Student: How does an antibody grip a largely helical site where greasy tryptophans and leucines lie among arginines and aspartates? The target is a PIN domain-containing protein from Streptosporangiales.

Target sequence: MITGHVFDSTALLDLATGKTIYVRARLRASIAQHATIVIPATALARAWQLVPDHGRAVLERLPGMQVVHVDDLDDVIAQQTGLLVTTIPNLGMDAAQAAWSARWRRWPLITAEPDVYKSVPGVRVEQIP

Starting antibody Fv: VH: QVQLVQSGAEVKKPGSSVKVSCKASGGTFSKYVINWVRQAPGQGLEWMGGIFPSQGQINYAQKFQGRVTITADKSTSTAYMELSSLRSEDTAVYYCARGLREGFSRIFVMAVWGQGTTVTVSS VL: QSVLTQPPSASGTPGQRVTISCSGSSSNIGLNNVNWYQQLPGTAPKLLIYDNNQRPSGVPDRFSGSKSGTSASLAISGLQSEDEADYYCAANDWMSGDLVFGGGIKLTVL

In silico complex, binder last:
Amino acid sequence: MITGHVFDSTALLDLATGKTIYVRARLRASIAQHATIVIPATALARAWQLVPDHGRAVLERLPGMQVVHVDDLDDVIAQQTGLLVTTIPNLGMDAAQAAWSARWRRWPLITAEPDVYKSVPGVRVEQIP
Amino acid sequence: QVQLVQSGAEVKKPGSSVKVSCKASGGTFSKYVINWVRQAPGQGLEWMGGIFPSQGQINYAQKFQGRVTITADKSTSTAYMELSSLRSEDTAVYYCARGLREGFSRIFVMAVWGQGTTVTVSS
Amino acid sequence: QSVLTQPPSASGTPGQRVTISCSGSSSNIGLNNVNWYQQLPGTAPKLLIYDNNQRPSGVPDRFSGSKSGTSASLAISGLQSEDEADYYCAANDWMSGDLVFGGGIKLTVL
């Protein structure tokens, strides 16, 4: 069965810096299984904000990978992201888009910060150990 | 310009399965979501699920989870919906419909509809 | 039983303005755009309005849509006999993860 995953900014930073092997292993598995990795544009922007110099090459290459899809922030997604932030306390914009990306697909959201999403119903979270 | 052509009407017995096809002509098939919607006689529209082939995304409505299977064949630009364990209440017209635009944001905006496939379940 | 509630019927005479309502909740219309479909007797549905108030090419400007809070409305001005049809609202619902339709409203042109 082919499944997909959504990476939030913390997953992108883990992959870019090699902090754990978990996200890298997920990416390798997705390539082998032809499964999709979704990166919300706002999560990518947050990752670029925070990434150390040695991780920049990874972030540069990710969008061009065959298994990777970047969810744009168009007018519809911007509205949905903004509305979700007003209804869920303490949810940042990047987390809100990631929640939408995961909810619409019913795919797990890969994160180092599972507590960010605890108040977001219907989003399945996979914690980076 | 884009057309969705569905397979012909079917008469089925309770407990069997039906597989309806939906062939797209014109435009890029795999970059659009194909949704399935049914309508029982005299009733309203009911979403069954959809497939976004380029992302490997398949969604099933909660009511049909476990009985419906949605697939696509990119090489023939054809989507399929299979409904199993048929009951008389599954008698309906089954529609496929394509999204308005490529991409993710408007996957439930059904702009192009097939002609419908009548499925009759009777003993 | 429909997640989105529509009255079962409405009527008008040629030239009149008719408004068709659709009631939802914070988890569907409150978070998502509303789309409208027209279904003429014996035909497949047709996209009439998307993203609350946008008309696809080929839909006359006498059809208009709006959304306020958890409710949406479709207005038809200059009613014509060919507008006699069933009208459905639809939206994505966060709580179920499903696309949901209203029960449909039969518009009769007298």

Tutor: It must cover nonpolar surface while giving buried polar groups partners. Nothing here is assayed; structures and binding effects alike are predictions. H: and L: mark the binder's heavy and light chains, numbered sequentially; unprefixed residues are the target's. Each step mutates the incumbent, the best design so far.

Student: H:Gln55 hydrogen-bonds to Thr36, His69 and Arg105, and L:Asn33 to Gln79. In CDR-L3, L:Trp94 nestles among Leu84, Trp100, Arg103 and Val120. What do H:Q55S, L:N33P and L:W94Y do to affinity?

Tutor: They lower predicted affinity sharply, leaving no reliable pose. Lost hydrogen bonds, proline's rigidity and the smaller ring could all contribute.

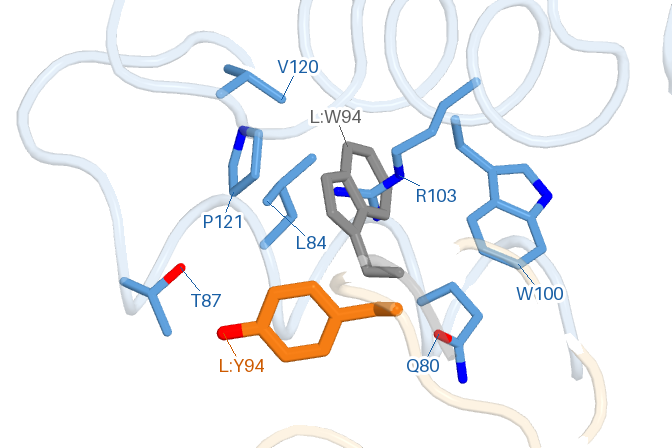
L:W94Y, with the old side chain gray, the new orange, and target residues including Leu84, Trp100 and Arg103 blue. These views use one predicted model apiece and draw its polar contacts as dashes; some don't hold up in repeat predictions, and the text doesn't count them.

Student: L:Gly30 grazes Leu83, while L:Trp94 fills its pocket and hydrogen-bonds to Pro121's backbone. Is L:G30Y with L:W94L an upgrade?

Tutor: No, a large predicted downgrade, with uncertain geometry. Leucine lacks the indole's breadth and NH donor, which may matter, though the added tyrosine could also interfere.

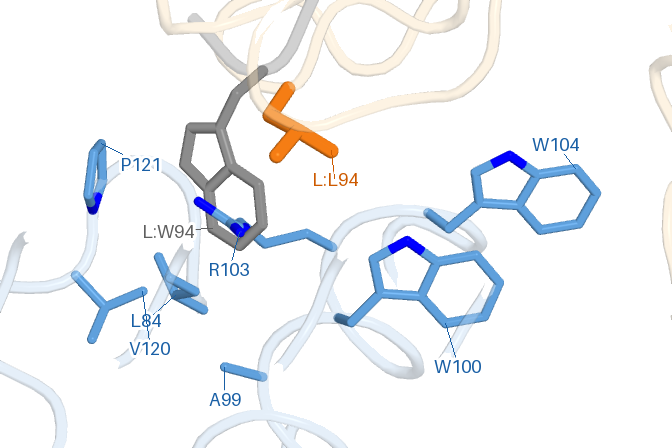
L:W94L among Leu84, Trp100, Val120 and Pro121.

Student: In CDR-H3, H:Phe104 touches Asp71, Ile77, Trp104 and Arg105; L:Asp98 forms a salt bridge with Arg106. Do H:F104Y and L:D98Y favour complex formation?

Tutor: They strongly disfavour it in the model, and no dependable pose emerges. Removing Arg106's charge partner is a plausible cost, as is burying a new hydroxyl.

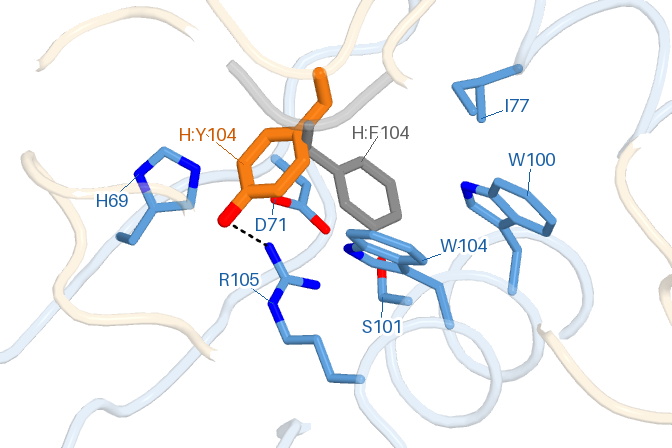
H:F104Y beside Asp71, Ile77, Trp104 and Arg105.

Student: In CDR-H2, H:Gln57 lies against Arg105 and hydrogen-bonds to it; in CDR-L1, L:Asn32 hydrogen-bonds to Gln80. With H:Q57I and L:N32V, would the binder hold on more firmly?

Tutor: Yes, more firmly by prediction, making this the incumbent. H:Ile57 rests against Arg105 and Trp107, and L:Val32 against Gln80 and Trp100. Covering tryptophans may repay more than hydrogen bonds for which water competes, though neither mutation is isolated.

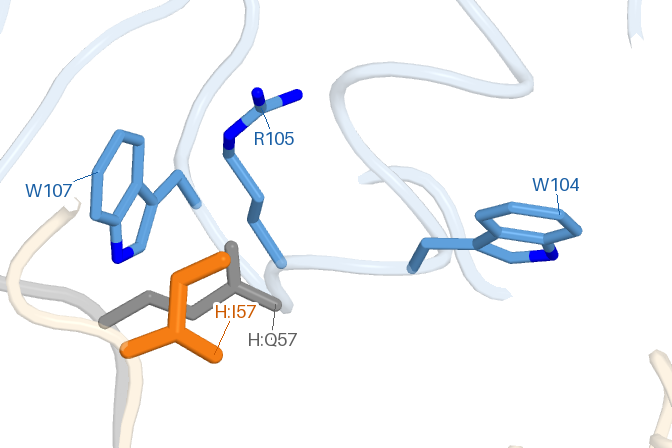
H:Q57I beside Trp104, Arg105 and Trp107.

Student: H:Phe104 now contacts Trp104 and Arg105, L:Asp51 brushes Val76, and L:Trp94 occupies its pocket. Does binding get worse or better with H:F104W, L:D51I and L:W94Y?

Tutor: Much worse, the model predicts. Without a trustworthy structure, I can only suspect that one ring grows too large while the other underfills its pocket.

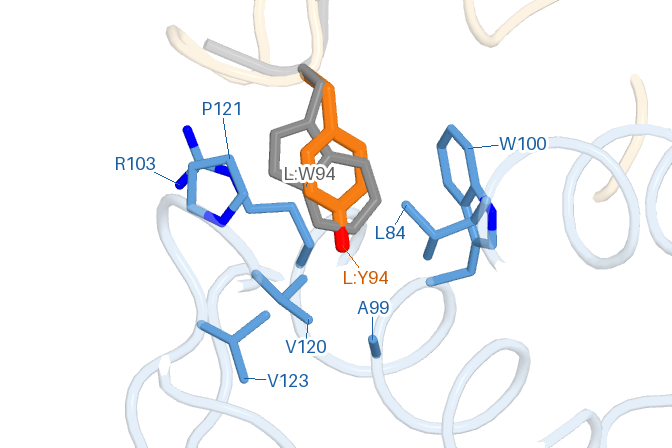
L:W94Y among Leu84, Trp100, Val120 and Val123.

Student: L:Gly30 skims Leu83, and L:Gly97's backbone hydrogen-bonds to Arg106. Is binding lost with L:G30I and L:G97E?

Tutor: Yes, predicted binding declines steeply, and the pose is unresolved. Glutamate near arginine looks attractive, but large replacements for these glycines may crowd or reshape the loops.

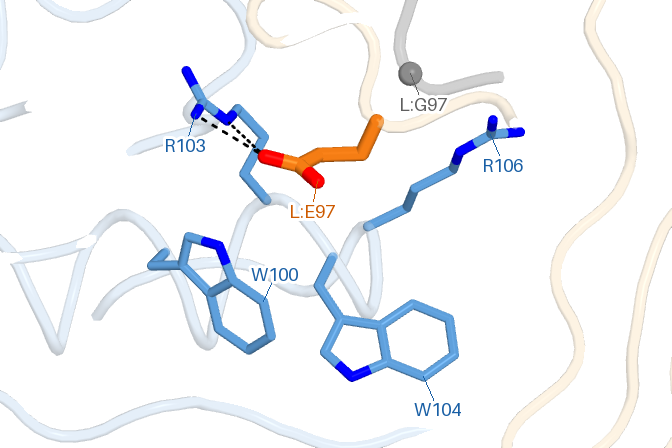
L:G97E near Arg103, Trp104 and Arg106.

Student: H:Gln55 hydrogen-bonds to His69 and Arg105. L:Met95 touches Pro121 and bonds through its backbone to Arg103. What do H:Q55E and L:M95S do to affinity?

Tutor: They lower computed affinity. H:Glu55 gains a salt bridge with Arg105 but loses His69 and approaches Asp71, which probably repels it. L:Ser95 makes only glancing contacts, and CDR-L1 loses packing against Leu83 and Trp100.

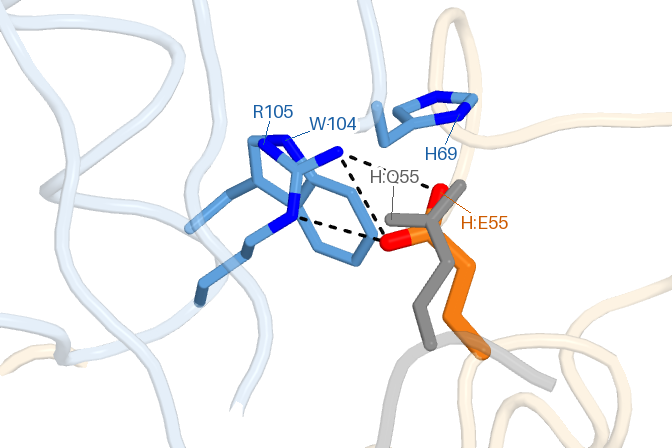
H:Q55E beside His69, Trp104 and Arg105.

Student: H:Arg106 pairs with Asp75 and leans on Val76; L:Asn33 hydrogen-bonds to Gln79. Is H:R106K with L:N33F an upgrade?

Tutor: No, a major predicted downgrade, without a credible pose. Lysine keeps the charge but may miss arginine's reach and flat, hydrogen-bonding tip; this pair cannot apportion the blame.

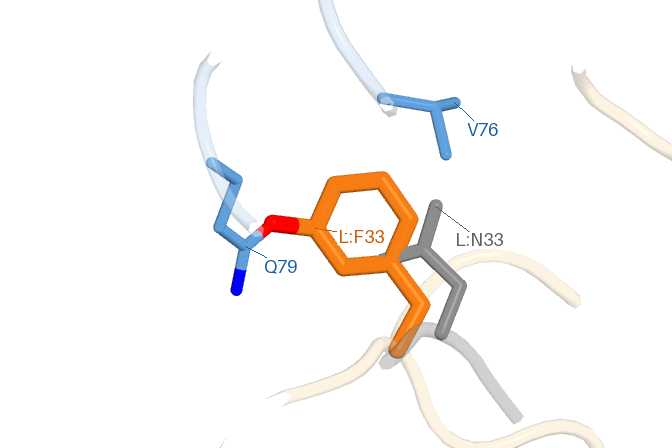
L:N33F beside Val76 and Gln79.

Student: L:Leu31 covers Leu83 and Trp100, and L:Gly97 bonds to Arg106. Is complex formation favoured by L:L31D and L:G97L?

Tutor: Heavily disfavoured, by prediction, with no clear arrangement. Aspartate probably suits that greasy patch poorly, while leucine may be too bulky at L:97.

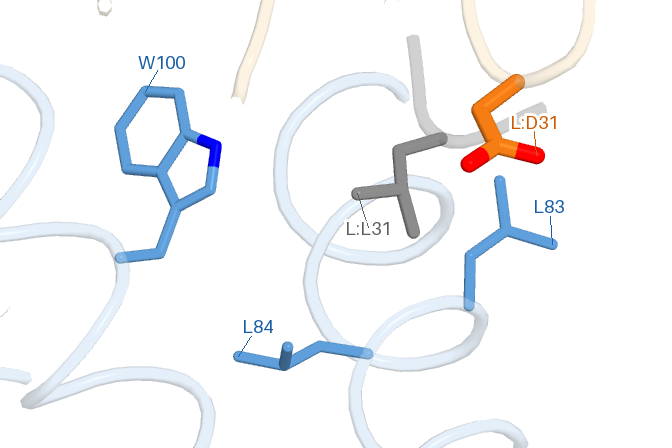
L:L31D beside Leu83, Leu84 and Trp100.

Student: L:Val32 touches Gln80 and Trp100, while L:Trp94 reaches Pro121's backbone from its pocket. Would L:V32N and L:W94F give a firmer hold?

Tutor: No, a far weaker predicted hold, with doubtful placement. Phenylalanine cannot donate the indole's hydrogen bond, and restoring asparagine may sacrifice nonpolar packing.

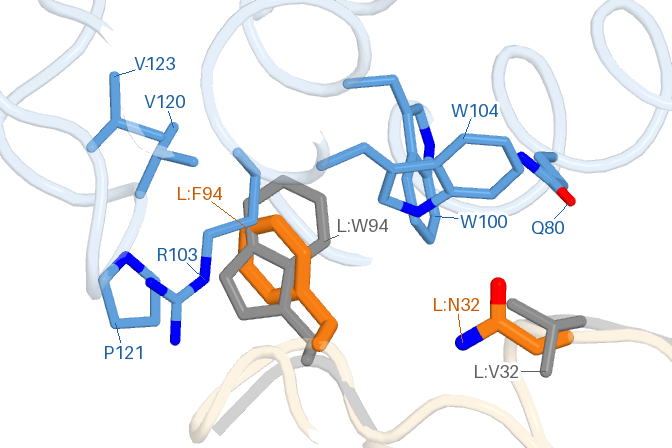
L:W94F and L:V32N laid onto the earlier design's pose, near Gln80, Trp100 and Pro121.

Student: L:Leu31 meets Leu83 and Trp100; L:Asp51 scarcely reaches Val76. Is binding worse or better with L:L31I and L:D51M?

Tutor: Worse, the prediction suggests. L:Ile31 instead meets Leu84, Thr87 and Pro121, and L:Met51 meets Val76 and Gln79. Despite other new contacts, hydrogen bonds from L:Asn33 to Gln79 and L:Trp94 to Pro121 disappear, suggesting a costly shift in fit.

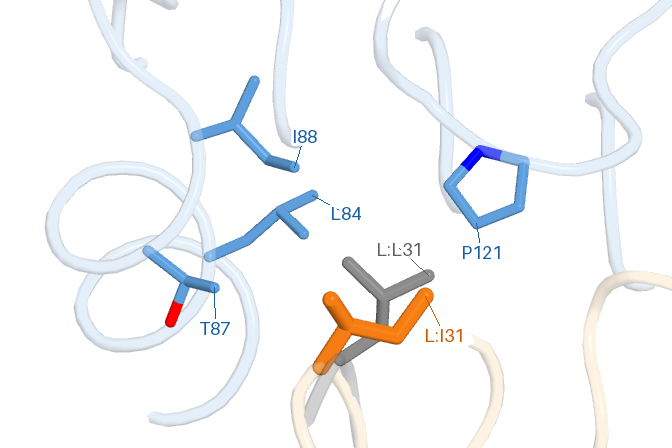
L:L31I near Leu84, Thr87 and Pro121, with the old binder laid onto the new pose.

Student: L:Gln54 in CDR-L2 has no consistent target contact, and L:Gly97 offers its backbone to Arg106. Is binding lost with L:Q54K and L:G97A?

Tutor: No, predicted binding improves, and both join the incumbent. L:Lys54 forms a salt bridge with Asp75. L:Ala97 keeps the backbone bond and adds packing against Arg103 and Arg106, apparently finding room for a methyl. Either or both could explain the gain.

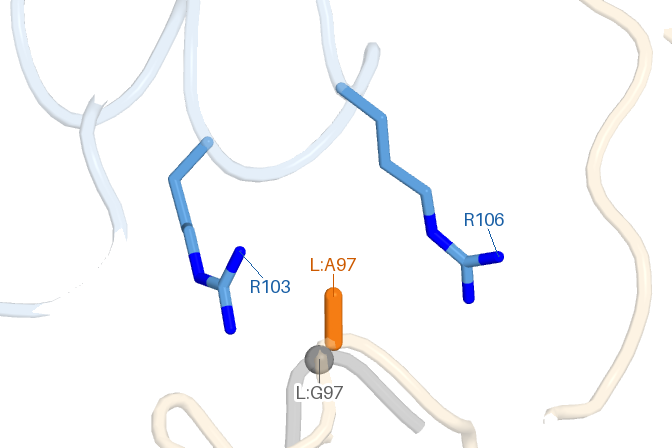
L:G97A beside Arg103 and Arg106.

Student: L:Val32 contacts Gln80 and Trp100, L:Asn33 bonds to Gln79, and L:Ala97 adjoins Arg103 and Arg106. What do L:V32K, L:N33W and L:A97Q do to affinity?

Tutor: Expected affinity falls greatly, and no convincing pose remains. All three side chains grow, so crowding is plausible, as is a penalty for burying lysine.

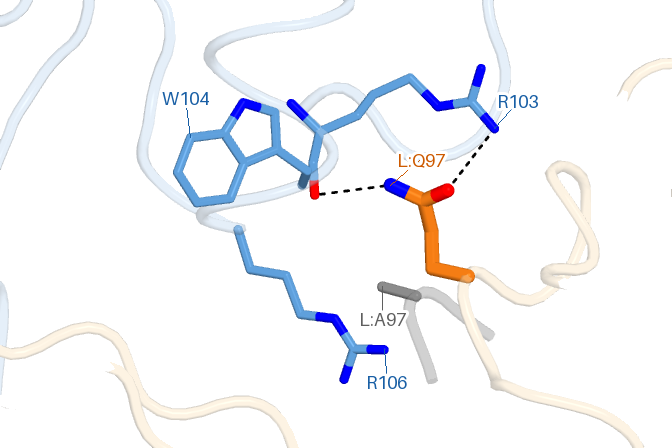
L:A97Q beside Arg103, Trp104 and Arg106.

Student: H:Ser105 hydrogen-bonds to Asp74 and touches Val76 and Ile77. L:Gly30 brushes Leu83, which L:Leu31 covers along with Trp100. Are H:S105R, L:G30N and L:L31I an upgrade?

Tutor: No, a severe computed downgrade, with contacts too uncertain to explain it. Arginine may overfill serine's niche, and L:Ile31 again accompanies a loss.

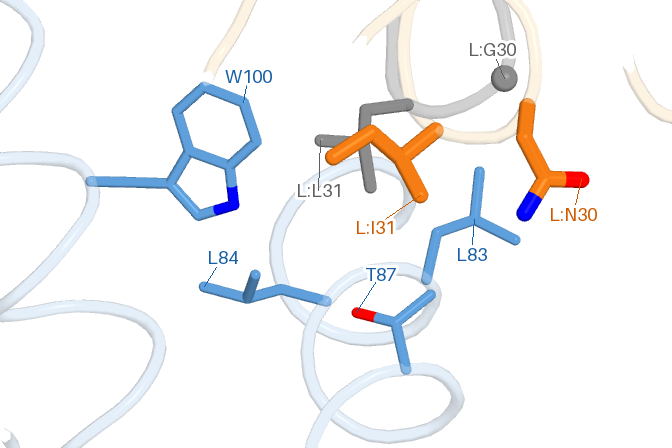
L:L31I and L:G30N near Leu83, Leu84, Thr87 and Trp100.

Student: L:Asn33 bonds to Gln79, L:Asn92 grazes Trp104, and L:Met95 contacts Pro121 and Arg103. Do L:N33F, L:N92G and L:M95S favour complex formation?

Tutor: They favour it in the model, and all enter the incumbent. L:Phe33 lies against Val76 and Gln79, L:Gly92 still grazes Trp104, and L:Ser95 keeps the backbone bond to Arg103. Trp100 trades L:Leu31 and L:Val32 for H:Phe104, and H:Gln55 regains its bond to Thr36. The new ring may help, but L:N33F and L:M95S each appear in earlier losses, so context probably matters, perhaps including room freed by glycine.

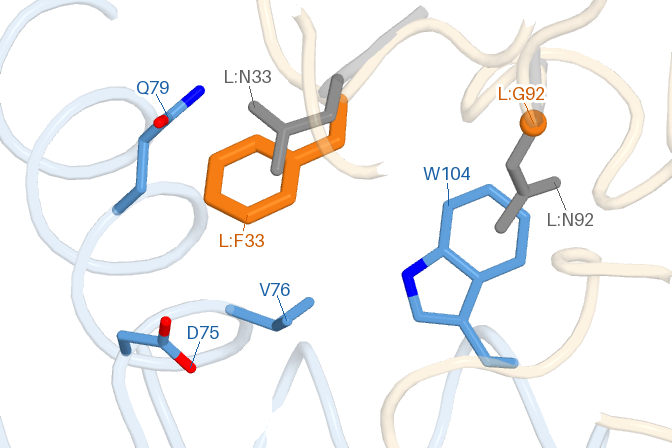
L:N33F and L:N92G with Val76, Gln79 and Trp104.

Student: H:Asn59 bonds to Trp104's backbone and touches Arg106. H:Phe104 contacts Trp100, Trp104 and Arg105, and H:Phe108 also meets Trp104. Would H:N59Q, H:F104E and H:F108M tighten the hold?

Tutor: No, the predicted hold is much looser, with no settled pose. Stripping aromatic partners from Trp104 while introducing charge probably hurts, and glutamine may overshoot the backbone bond.

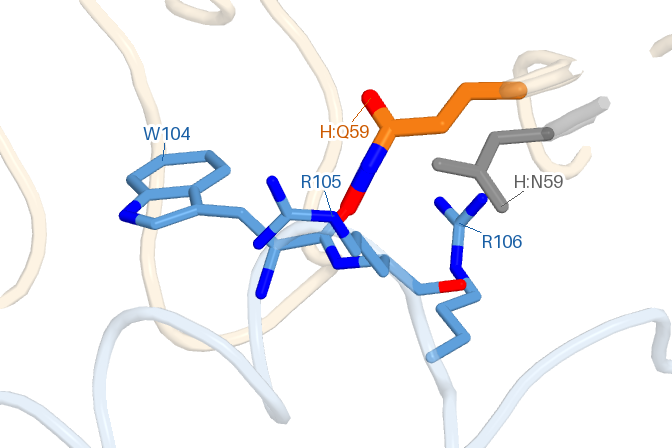
H:N59Q beside Trp104, Arg105 and Arg106.

Student: L:Val32 now touches just Gln80, while L:Trp94's pocket includes Trp104. Does binding get worse or better with L:V32N and L:W94F on this incumbent?

Tutor: Far worse, by prediction. L:Asn32 hydrogen-bonds to Gln80. L:Phe94 stays in the pocket but loses Ala99, Trp104 and the hydrogen bond to Pro121. That suggests the indole's size and NH both matter, although the asparagine may share responsibility.

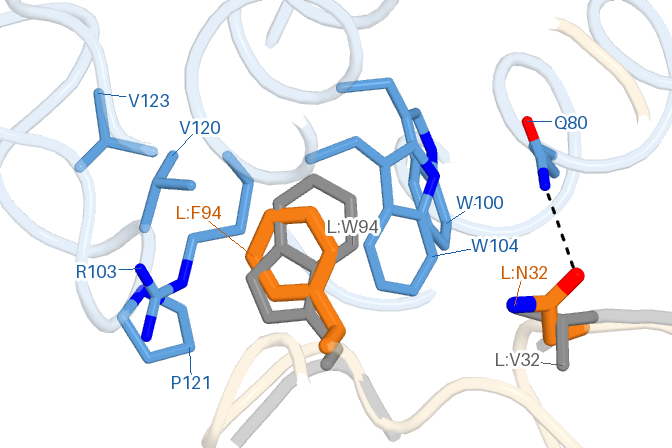
L:W94F and L:V32N with Gln80, Trp100, Trp104 and Pro121.

Student: Which design comes out best overall?

Tutor: The incumbent carrying H:Q57I, L:N32V, L:N33F, L:Q54K, L:N92G, L:M95S and L:G97A. It is predicted to bind far better than the start, with a confidently modelled interface.

Its sequence: VH: QVQLVQSGAEVKKPGSSVKVSCKASGGTFSKYVINWVRQAPGQGLEWMGGIFPSQGIINYAQKFQGRVTITADKSTSTAYMELSSLRSEDTAVYYCARGLREGFSRIFVMAVWGQGTTVTVSS VL: QSVLTQPPSASGTPGQRVTISCSGSSSNIGLVFVNWYQQLPGTAPKLLIYDNNKRPSGVPDRFSGSKSGTSASLAISGLQSEDEADYYCAAGDWSSADLVFGGGIKLTVL

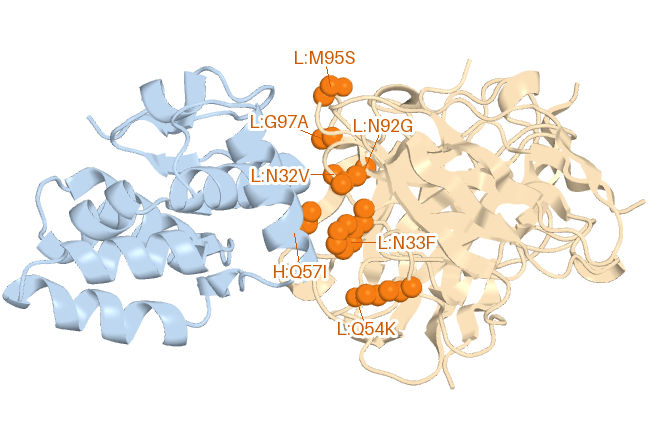
The final complex, target pale blue and binder pale orange, with side chains that differ from the start as orange spheres.

Student: What does this target want from a binder?

Tutor: The predictions favour an aromatic core: L:Trp94 in the pocket lined by Leu84, Trp100 and Pro121, with H:Phe104 and H:Phe108 against Trp104. Around it they favour nonpolar side chains: H:Ile57 by Trp107, and L:Leu31, L:Val32 and L:Phe33 along the helix from Val76 to Leu84.

Polar partners complete the modelled fit: H:Arg106 and L:Lys54 for Asp75, L:Asp98 for Arg106, small H:Ser105 for Asp74, and neutral H:Gln55 for His69 and Arg105. The predictions discourage shrinking L:Trp94, exceeding alanine's size at L:97, and placing acids against greasy patches or near Asp71. Since every step combines mutations, each preference remains an inference.